The target is a tetratricopeptide repeat protein from Bacteria.

Target sequence: MEMNEQLHQKIVKLCEEGDQFAELQQMSEAIAFYQRALELVPEPKEKWSAATWIYGTLGDTYFLIKNYEDAIRSLEYALKCPDGNENPFLLLRLGESFYELGEFEKAKAYLYKAYQIEDYKIFFQEDDKYFKLIIELI

Starting nanobody, the first reference, numbered sequentially from its first residue: QVQLVEYGGGSVQAGGYLRLSCVASGSTKRIYEMGWYRQAPGKERELVASIDNYRYTEYADSVKGRFTISRDNAKNTVYLQMNSLKPEDTAVYYCAARLTPSSSELYWGQGTQVTVSS

Here is the predicted structure of the unmutated complex.
């Protein structure tokens, strides 16, 4: 499904502005821009690849500010969007978010799925605790 | 820290077809845009086709209607279907990746030769 060019450019610009704020550690502003980009995605949002990226970016940003509940909501939506259901980075962040809330069985499931796709290398830059949770399943 | 590996290059007669693929691997978490560039002898590297996470595509005018780019984000793989090939399509084809929308830096593969003979 292809998006109208003018609409696509607006969405991309808002995401780029969000990224600039995120690089400056201004996460509230970044989130606001990502949410504005998401509002431009036509309904039903889950049919558009833009939604996958934006929900994924929101989820990652919420994780970084330790808002794990909103991270999970955003990432679960991203998994329903095009190419989201087996995206190893979405699975990694979702598993990590469940871990931080103490939902260890859900964390194991998603972290192990990410491992099955990308091997242990997807954990290279992550806290050791996440890989340690799944090591018994390997 | 992204590695890009191209597959599918080779020699073909004019009017033929080839399908290129590029697999991205490494410790990167996601790739915003992937694409193909080409460089003929003595010329500068030029964009052939690109596709971003929104499935928005861009094509060089010289390949529109003949080439199709597609992407499998779950496998971090991009494909280039090249139909109705012409001798002027002869070049080294490079896979490229841009990691974020705000980055101007591209990661490059080592390239694969495409040769189209008359």
């Amino acid at each position: 499904m292809e998006m109208n060019e003018q609409l696509h450019q607006k969405i991309v610009k808002l995401c780029e502005e969000g990224d600039q704020f995120a690089e400056l550690q201004q996460m509230s502003e970044a989130i606001a821009f990502y949410q504005r980009a998401l509002e431009l995605v036509p309904e039903p949002k889950e049919k558009w690849s833009a939604a996958t990226w934006i929900y994924g970016t929101l989820g990652d940003t919420y994780f970084l500010i330790k808002n794990y509940e909103d991270a999970i909501r955003s990432l679960e939506y991203a998994l329903k969007c095009p190419d989201g259901n087996e995206n190893p980075f979405l699975l990694l962040r979702l598993g990590e978010s469940f871990y931080e809330l103490g939902e260890f069985e859900k964390a194991k499931a998603y972290l192990y799925k990410a491992y099955q796709i990308e091997d242990y290398k997807i954990f290279f830059q992550e806290d050791d605790k996440y890989f340690k949770l799944i090591i018994e399943l390997i | 820290q992204v590695q890009l590996v191209e597959y599918g290059g080779g020699s073909v007669q004019a009017g033929g077809y080839l399908r290129l693929s590029c697999v991205a691997s490494g410790s990167t978490k996601r790739i915003y845009e992937m694409g193909w560039y080409r460089q003929a002898p003595g010329k500068e590297r030029e964009l052939v086709a690109s596709i971003d996470n929104y499935r928005y595509t861009e094509y060089a005018d010289s390949v529109k209607g003949r080439f199709t780019i597609s992407r499998d984000n779950a496998k971090n793989t991009v494909y280039l279907q090249m139909n109705s090939l012409k001798p002027e399509d002869t070049a080294v084809y490079y896979c490229a990746a841009r990691l974020t929308p705000s980055s101007s830096e591209l990661y490059w593969g080592q390239g694969t030769q495409v040769t189209v003979s008359s």

Every structure here, and every verdict on binding, comes from computer prediction rather than from an experiment.

## Lys29 and Tyr56

I would like to ask, if you don't mind, whether Lys29→Arg/Tyr56→Leu is bad news for the binding of the nanobody. Yes, the prediction is bad news: the pair ranks worse, and the reference stays. Position 29 lies in CDR1 and 56 in CDR2. Arginine keeps lysine's positive charge, while leucine gives up tyrosine's ring and hydroxyl. Neither design has a dependable modelled pose, so no contacts can explain the result.

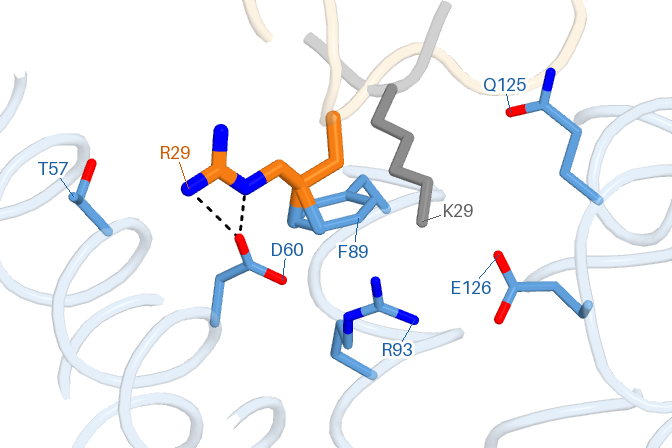
Close-up of Lys29→Arg, with the old side chain in gray, the new one in orange and target residues including Asp60, Phe89 and Arg93 in blue. These views use one predicted model apiece and draw its polar contacts as dashes; the text follows the consensus of the predictions, so the two can differ.

## Tyr54 and Arg55

Could Tyr54→His/Arg55→Lys, both in CDR2, weaken the interaction with the target? Yes, it likely does: the variant is predicted to be worse, and the reference is unchanged. Histidine is a smaller, more polar ring than tyrosine; lysine preserves arginine's charge. Again there is no reliable pose before or after, so the cause stays open.

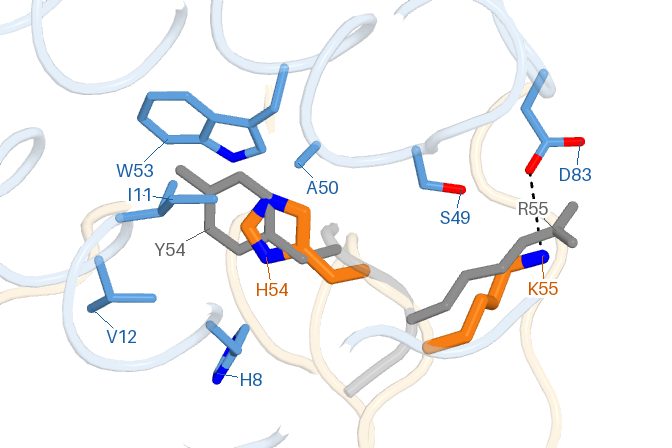
Close-up of Tyr54→His/Arg55→Lys, with target residues including His8, Val12, Trp53 and Asp83.

## Lys29 and Tyr32

If you tried Lys29→Ile/Tyr32→Val in CDR1, what outcome for binding would you anticipate? A decline, according to the prediction, so the reference stays. One edit trades a charge for a greasy side chain, and the other trades an aromatic ring for a small branched one. With no trustworthy contacts on either side, neither edit can be blamed.

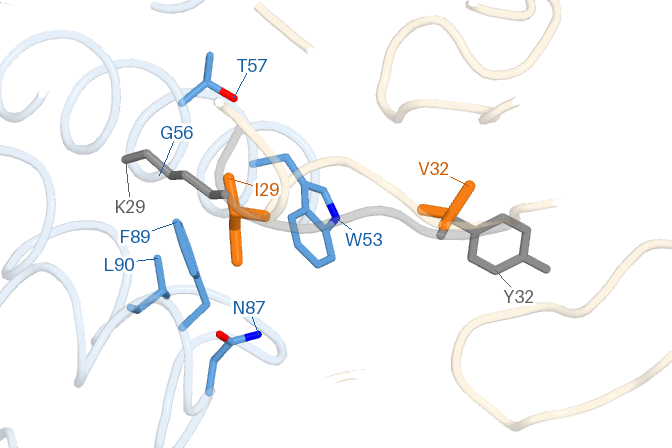
Close-up of Lys29→Ile/Tyr32→Val, the old binder laid onto the new pose, with target residues including Trp53, Thr57 and Phe89.

## Tyr54, Pro101 and Ser102

Would you be so kind as to tell me whether the Tyr54→Phe/Pro101→Ile/Ser102→Ile variant binds the target more tightly or more loosely than the reference does? Far more tightly, the model predicts, and it becomes the new reference.

Now there are contacts to read. Phe54 in CDR2 nestles among the target's His8, Ile11, Val12, Ala50 and Trp53. In CDR3, Ile101 meets Cys15 and Glu16, while Ile102 lies along Glu16, Asp19 and Glu23. A plausible reason is that greasier side chains gain from being buried here, though the three edits cannot be credited separately.

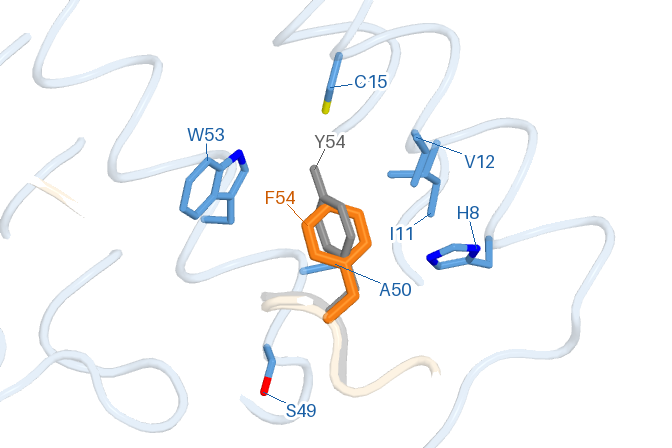
Close-up of Tyr54→Phe, with target residues including His8, Ile11, Val12 and Trp53.

## Lys29 and Tyr56 again

I would like to ask, if you don't mind, whether Lys29→Arg/Tyr56→Ser is bad news for this new reference. Yes, very bad news by prediction, and the reference stays. Lys29 had rested against the target's Phe89, uncomfortably near the like-charged Arg93, and Tyr56 had covered Glu5 and His8. The variant has no dependable pose. Perhaps serine is too small to replace tyrosine's ring, but arginine changed at the same time.

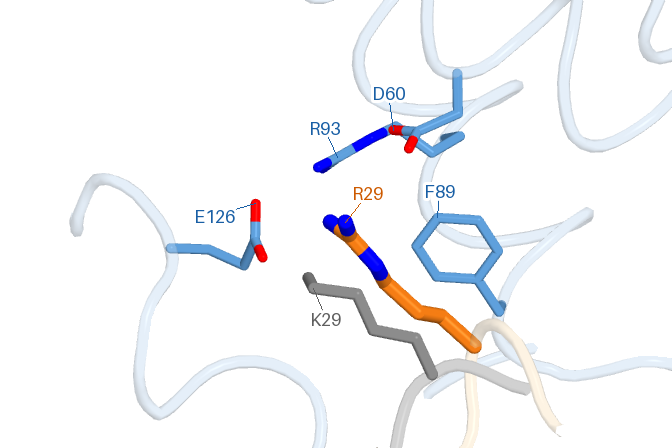
Close-up of Lys29→Arg, with target residues including Asp60, Phe89 and Arg93.

## Leu99 and Ile102

Could Leu99→Ile/Ile102→Val, both in CDR3, weaken the interaction with the target? Yes, and by a wide margin in the prediction; the reference holds. Leu99 made only slight contact with Trp53, whereas Ile102 lay against Glu16, Asp19 and Glu23. No reliable contacts remain in the variant. Valine is shorter than isoleucine and may cover less, yet such small changes do not obviously account for so large a fall.

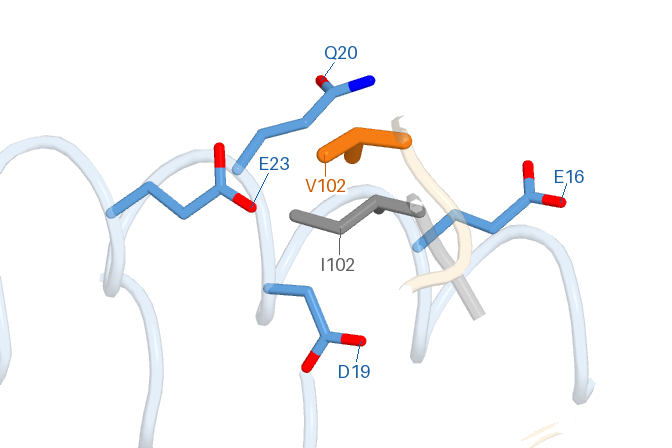
Close-up of Ile102→Val, with target residues Glu16, Asp19, Gln20 and Glu23.

## Lys29 and Tyr32 again

If you tried Lys29→Tyr/Tyr32→Trp, what outcome for binding would you anticipate? An improvement, the model says, and the variant becomes the new reference.

Tyr29 keeps the contact with the target's Phe89 and removes the positive charge near Arg93. Trp32 holds on to Trp53 and adds Val12. Next door, the binder's Arg30 gives up a hydrogen bond to Trp53's backbone and its packing against Gly56 and Phe89, but gains contact with Thr57 and a salt bridge with Asp60. Less charge repulsion and a larger aromatic surface may both help; the trial does not separate them.

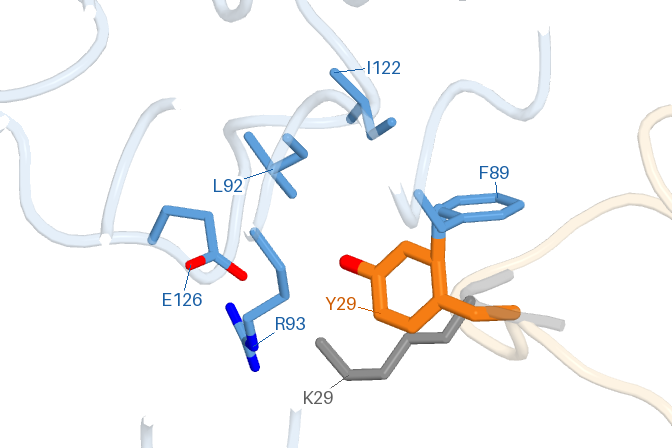
Close-up of Lys29→Tyr, with target residues including Phe89, Leu92 and Arg93.

## Tyr29 and Ile102

Would you be so kind as to tell me whether the Tyr29→Phe/Ile102→Leu variant binds more tightly or more loosely than the reference does? Far more loosely, unfortunately, in the prediction, so the reference stays. Phenylalanine lacks only tyrosine's hydroxyl, and leucine is isoleucine with its branch moved. Even so, the contacts with Phe89 and with Glu16, Asp19 and Glu23 are no longer modelled reliably. Nothing in the old contacts explains so steep a drop.

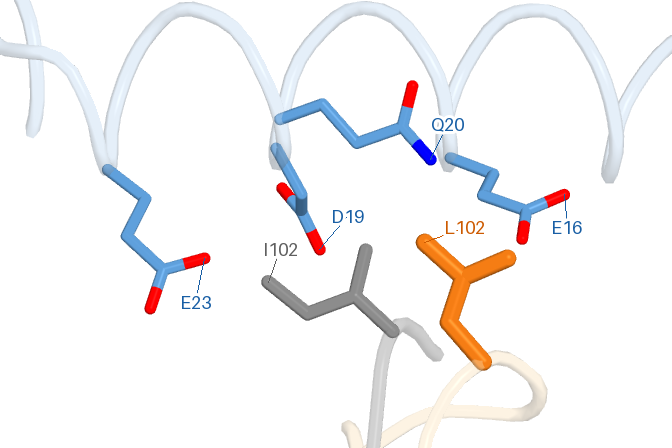
Close-up of Ile102→Leu, the variant laid onto the earlier design's pose, with target residues Glu16, Asp19, Gln20 and Glu23.

## Tyr29 and Ile102, another pairing

I would like to ask, if you don't mind, whether Tyr29→Phe/Ile102→Arg is bad news for binding. Neither good nor bad: it is predicted to bind about as well, and the reference is kept. Phe29 still meets Phe89 and adds Gly56 and Leu90. Arg102 covers Glu16, Asp19, Gln20 and Glu23, with a salt bridge to Glu23, while Arg30 exchanges its salt bridge with Asp60 for one with Asp19. Positive charge plausibly suits this acidic stretch, but it brings no predicted net gain.

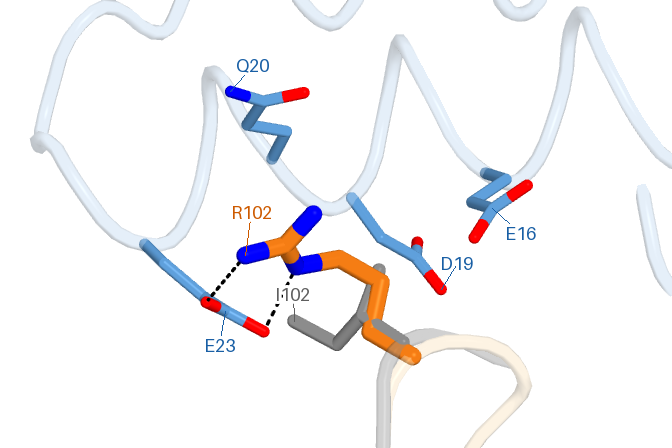
Close-up of Ile102→Arg, with target residues Glu16, Asp19, Gln20 and Glu23.

## Ser27 and Tyr29

Could Ser27→Thr/Tyr29→Phe, both in CDR1, weaken the interaction with the target? Yes, greatly, by prediction; the reference stays. Ser27 had only a light contact with Gln125, and Tyr29 sat against Phe89. The variant has no dependable pose. Phe29 was tolerated beside Arg102, so losing the hydroxyl is not a sufficient explanation, and the contacts offer no better one.

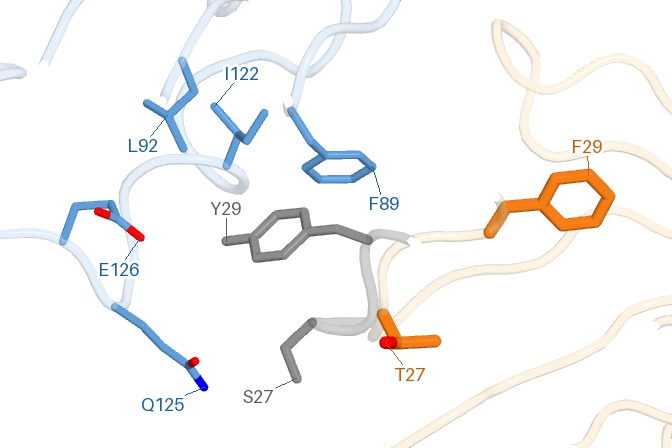
Close-up of Ser27→Thr/Tyr29→Phe, the variant laid onto the earlier design's pose, with target residues including Phe89 and Gln125.

## Ser27 and Phe54

If you tried Ser27→Arg/Phe54→Arg, what outcome for binding would you anticipate? A steep decline in the prediction, leaving the reference in place. The pose shifts. Arg27 gains a salt bridge with Asp60 and touches Phe89, but comes near Arg93. Arg54 pairs with Glu5 and keeps His8, yet loses Ile11, Val12, Ala50 and Trp53. The binder's Asp52 also loses its hydrogen bond to His8. A charged side chain is probably a poor replacement for phenylalanine in that largely greasy patch, although Arg27 may contribute too.

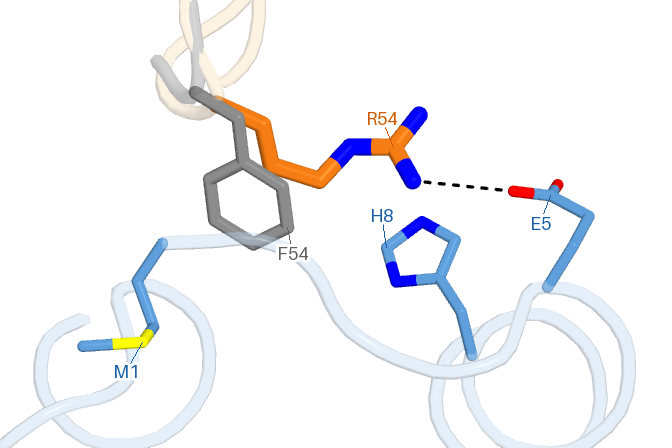
Close-up of Phe54→Arg, the old binder laid onto the new pose, with target residues Met1, Glu5 and His8.

## Tyr29 and Asn53

Would you be so kind as to tell me whether the Tyr29→Ile/Asn53→Phe variant binds more tightly or more loosely than the reference does? Much more loosely, the model predicts, and the reference stays. Ile29 still reaches Phe89 and adds Asp60; Phe53, in CDR2, keeps the target's Trp53 and adds Thr52. What disappears is a hydrogen bond from the backbone of the binder's Asn73 to Asp83. Isoleucine cannot offer Phe89 an aromatic partner, but the surviving contacts leave much of the drop unexplained.

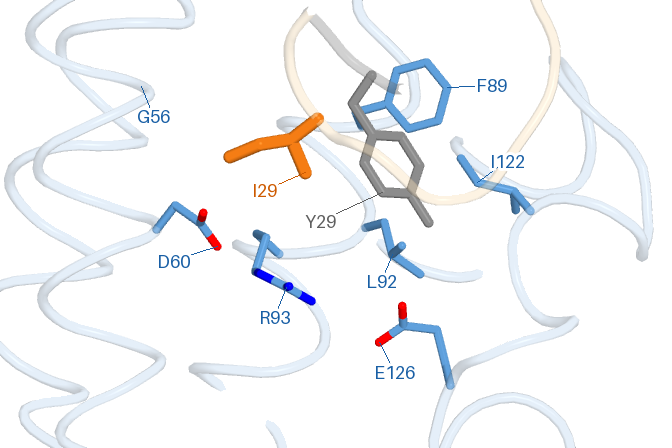
Close-up of Tyr29→Ile, with target residues including Asp60, Phe89 and Arg93.

## Asp52, Phe54 and Ile101

I would like to ask, if you don't mind, whether Asp52→Asn/Phe54→Glu/Ile101→Asn is bad news for binding. Yes, severely so in the prediction; the reference remains. Before the edits, Asp52 hydrogen-bonded to His8, Phe54 filled its patch around Ile11, Val12 and Trp53, and Ile101 met Cys15, Glu16 and Trp53. Afterwards no contact is modelled reliably. Swapping two greasy side chains for polar or charged ones likely costs burial, but the three effects cannot be separated.

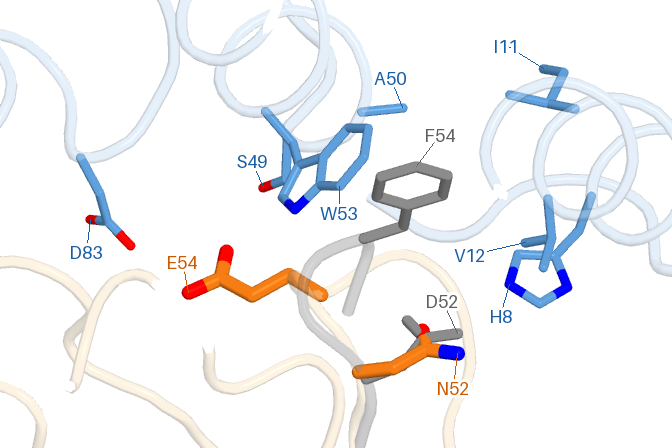
Close-up of Asp52→Asn/Phe54→Glu, the variant laid onto the earlier design's pose, with target residues including His8, Ile11, Val12 and Trp53.

## Asn53 and Ile102

Could Asn53→Ala/Ile102→Leu weaken the interaction with the target? Unlikely; it is predicted to strengthen it, and the variant becomes the new reference.

Ala53 still touches the target's Trp53, and Leu102 keeps Glu16, Asp19 and Glu23 while adding Gln20. Arg30 regains its hydrogen bond to Trp53's backbone but loses the salt bridge with Asp60, and Ile101 lets go of Trp53. A small nonpolar residue may suit the tryptophan better than asparagine does. Leu102 fared badly beside Phe29, so its effect seems to depend on its partners.

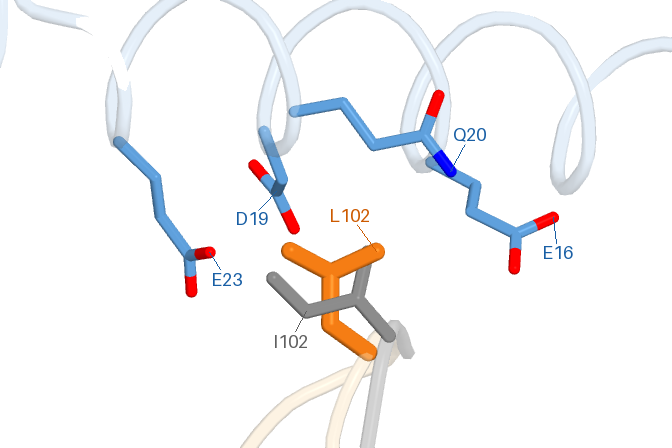
Close-up of Ile102→Leu, with target residues Glu16, Asp19, Gln20 and Glu23.

## Arg30 and Thr57

If you tried Arg30→Trp/Thr57→Tyr, what outcome for binding would you anticipate? A decline, by prediction, so the reference stays. Arg30 had hydrogen-bonded to Trp53's backbone and to the target's Thr57, and had rested against Phe89. Trp30 keeps contact with Trp53 and adds Thr52 and Asn87, but has no such hydrogen bonds. In CDR2, the binder's Tyr57 still bonds to Glu2. The loss of arginine's polar contacts is a reasonable suspect, not a proven one.

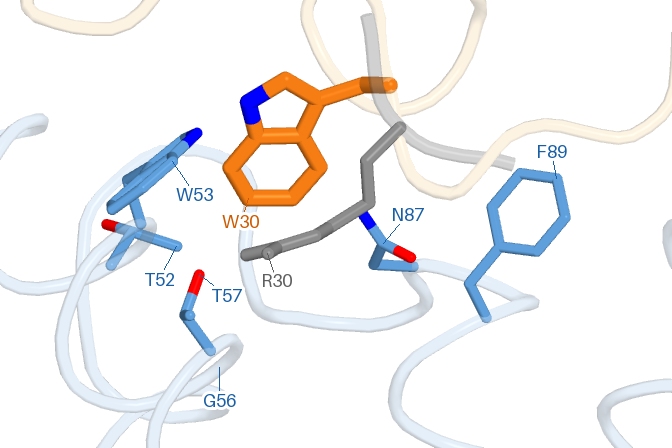
Close-up of Arg30→Trp, with target residues including Trp53, Thr57, Asn87 and Phe89.

## Tyr29 and Ile31

Would you be so kind as to tell me whether the Tyr29→Thr/Ile31→Asn variant binds more tightly or more loosely than the reference does? Far more loosely, the model predicts; the reference is kept. Thr29 still touches Phe89, but without an aromatic ring. Ile31's slight contact with Trp53 vanishes, and Arg30 loses its hold on Trp53 and Thr57. The smaller, more polar replacements may support this edge less well.

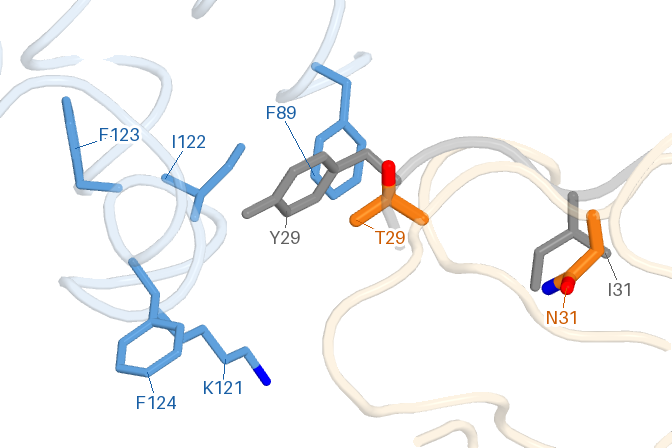
Close-up of Tyr29→Thr/Ile31→Asn, with target residues including Phe89 and Ile122.

## Trp32 and Arg55

I would like to ask, if you don't mind, whether Trp32→Phe/Arg55→Asp is bad news for binding. Yes, very bad news in the prediction, and the reference stands. Phe32 keeps both Val12 and Trp53. Arg55, however, had a salt bridge with Asp83 and contact with Ser49; Asp55 retains only a hydrogen bond to Ser49. Putting a negative charge where a positive one paired with an aspartate is the likelier cost, though the smaller ring at 32 may add to it.

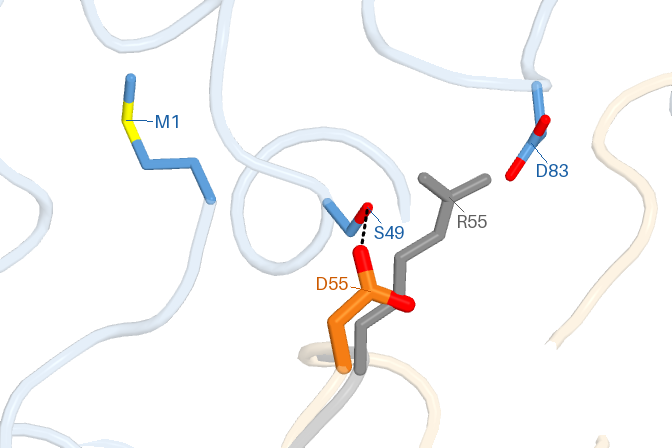
Close-up of Arg55→Asp, with target residues Met1, Ser49 and Asp83.

## What this target wants

The overall best is therefore the Asn53→Ala/Ile102→Leu variant, predicted to be far better than the starting design.

Final nanobody: QVQLVEYGGGSVQAGGYLRLSCVASGSTYRIWEMGWYRQAPGKERELVASIDAFRYTEYADSVKGRFTISRDNAKNTVYLQMNSLKPEDTAVYYCAARLTILSSELYWGQGTQVTVSS

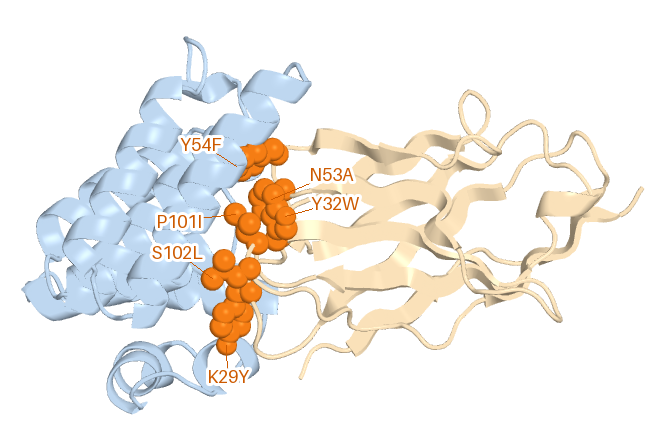
The whole final complex, with the target in pale blue, the binder in pale orange and the side chains that differ from the start as orange spheres.

So what do the predictions favor? At the center, a greasy aromatic at 54, set among His8, Ile11, Val12, Ala50 and Trp53; arginine and glutamate there both appear in variants that fall far. Beside it, they favor tryptophan at 32 against Val12 and Trp53, and a small alanine at 53.

At 29, tyrosine against Phe89 does best. Phenylalanine held level once and failed in two other pairings, so its partners matter, while isoleucine and threonine appear only in losing combinations. Arginine looks useful at 30, for its polar contacts with Trp53 and Thr57, and at 55, opposite Asp83. Tyr56 over Glu5 and His8, and Asp52 bonded to His8, also look worth keeping.

In CDR3, isoleucine at 101 and leucine at 102 line the stretch from Cys15 to Glu23. Arginine at 102 is tolerated, without a gain.

What to avoid, then, is charge in the greasy patch, a negative charge facing Asp83, and the loss of aromatic bulk over Phe89. Most edits came in company, so these remain leanings, not rules.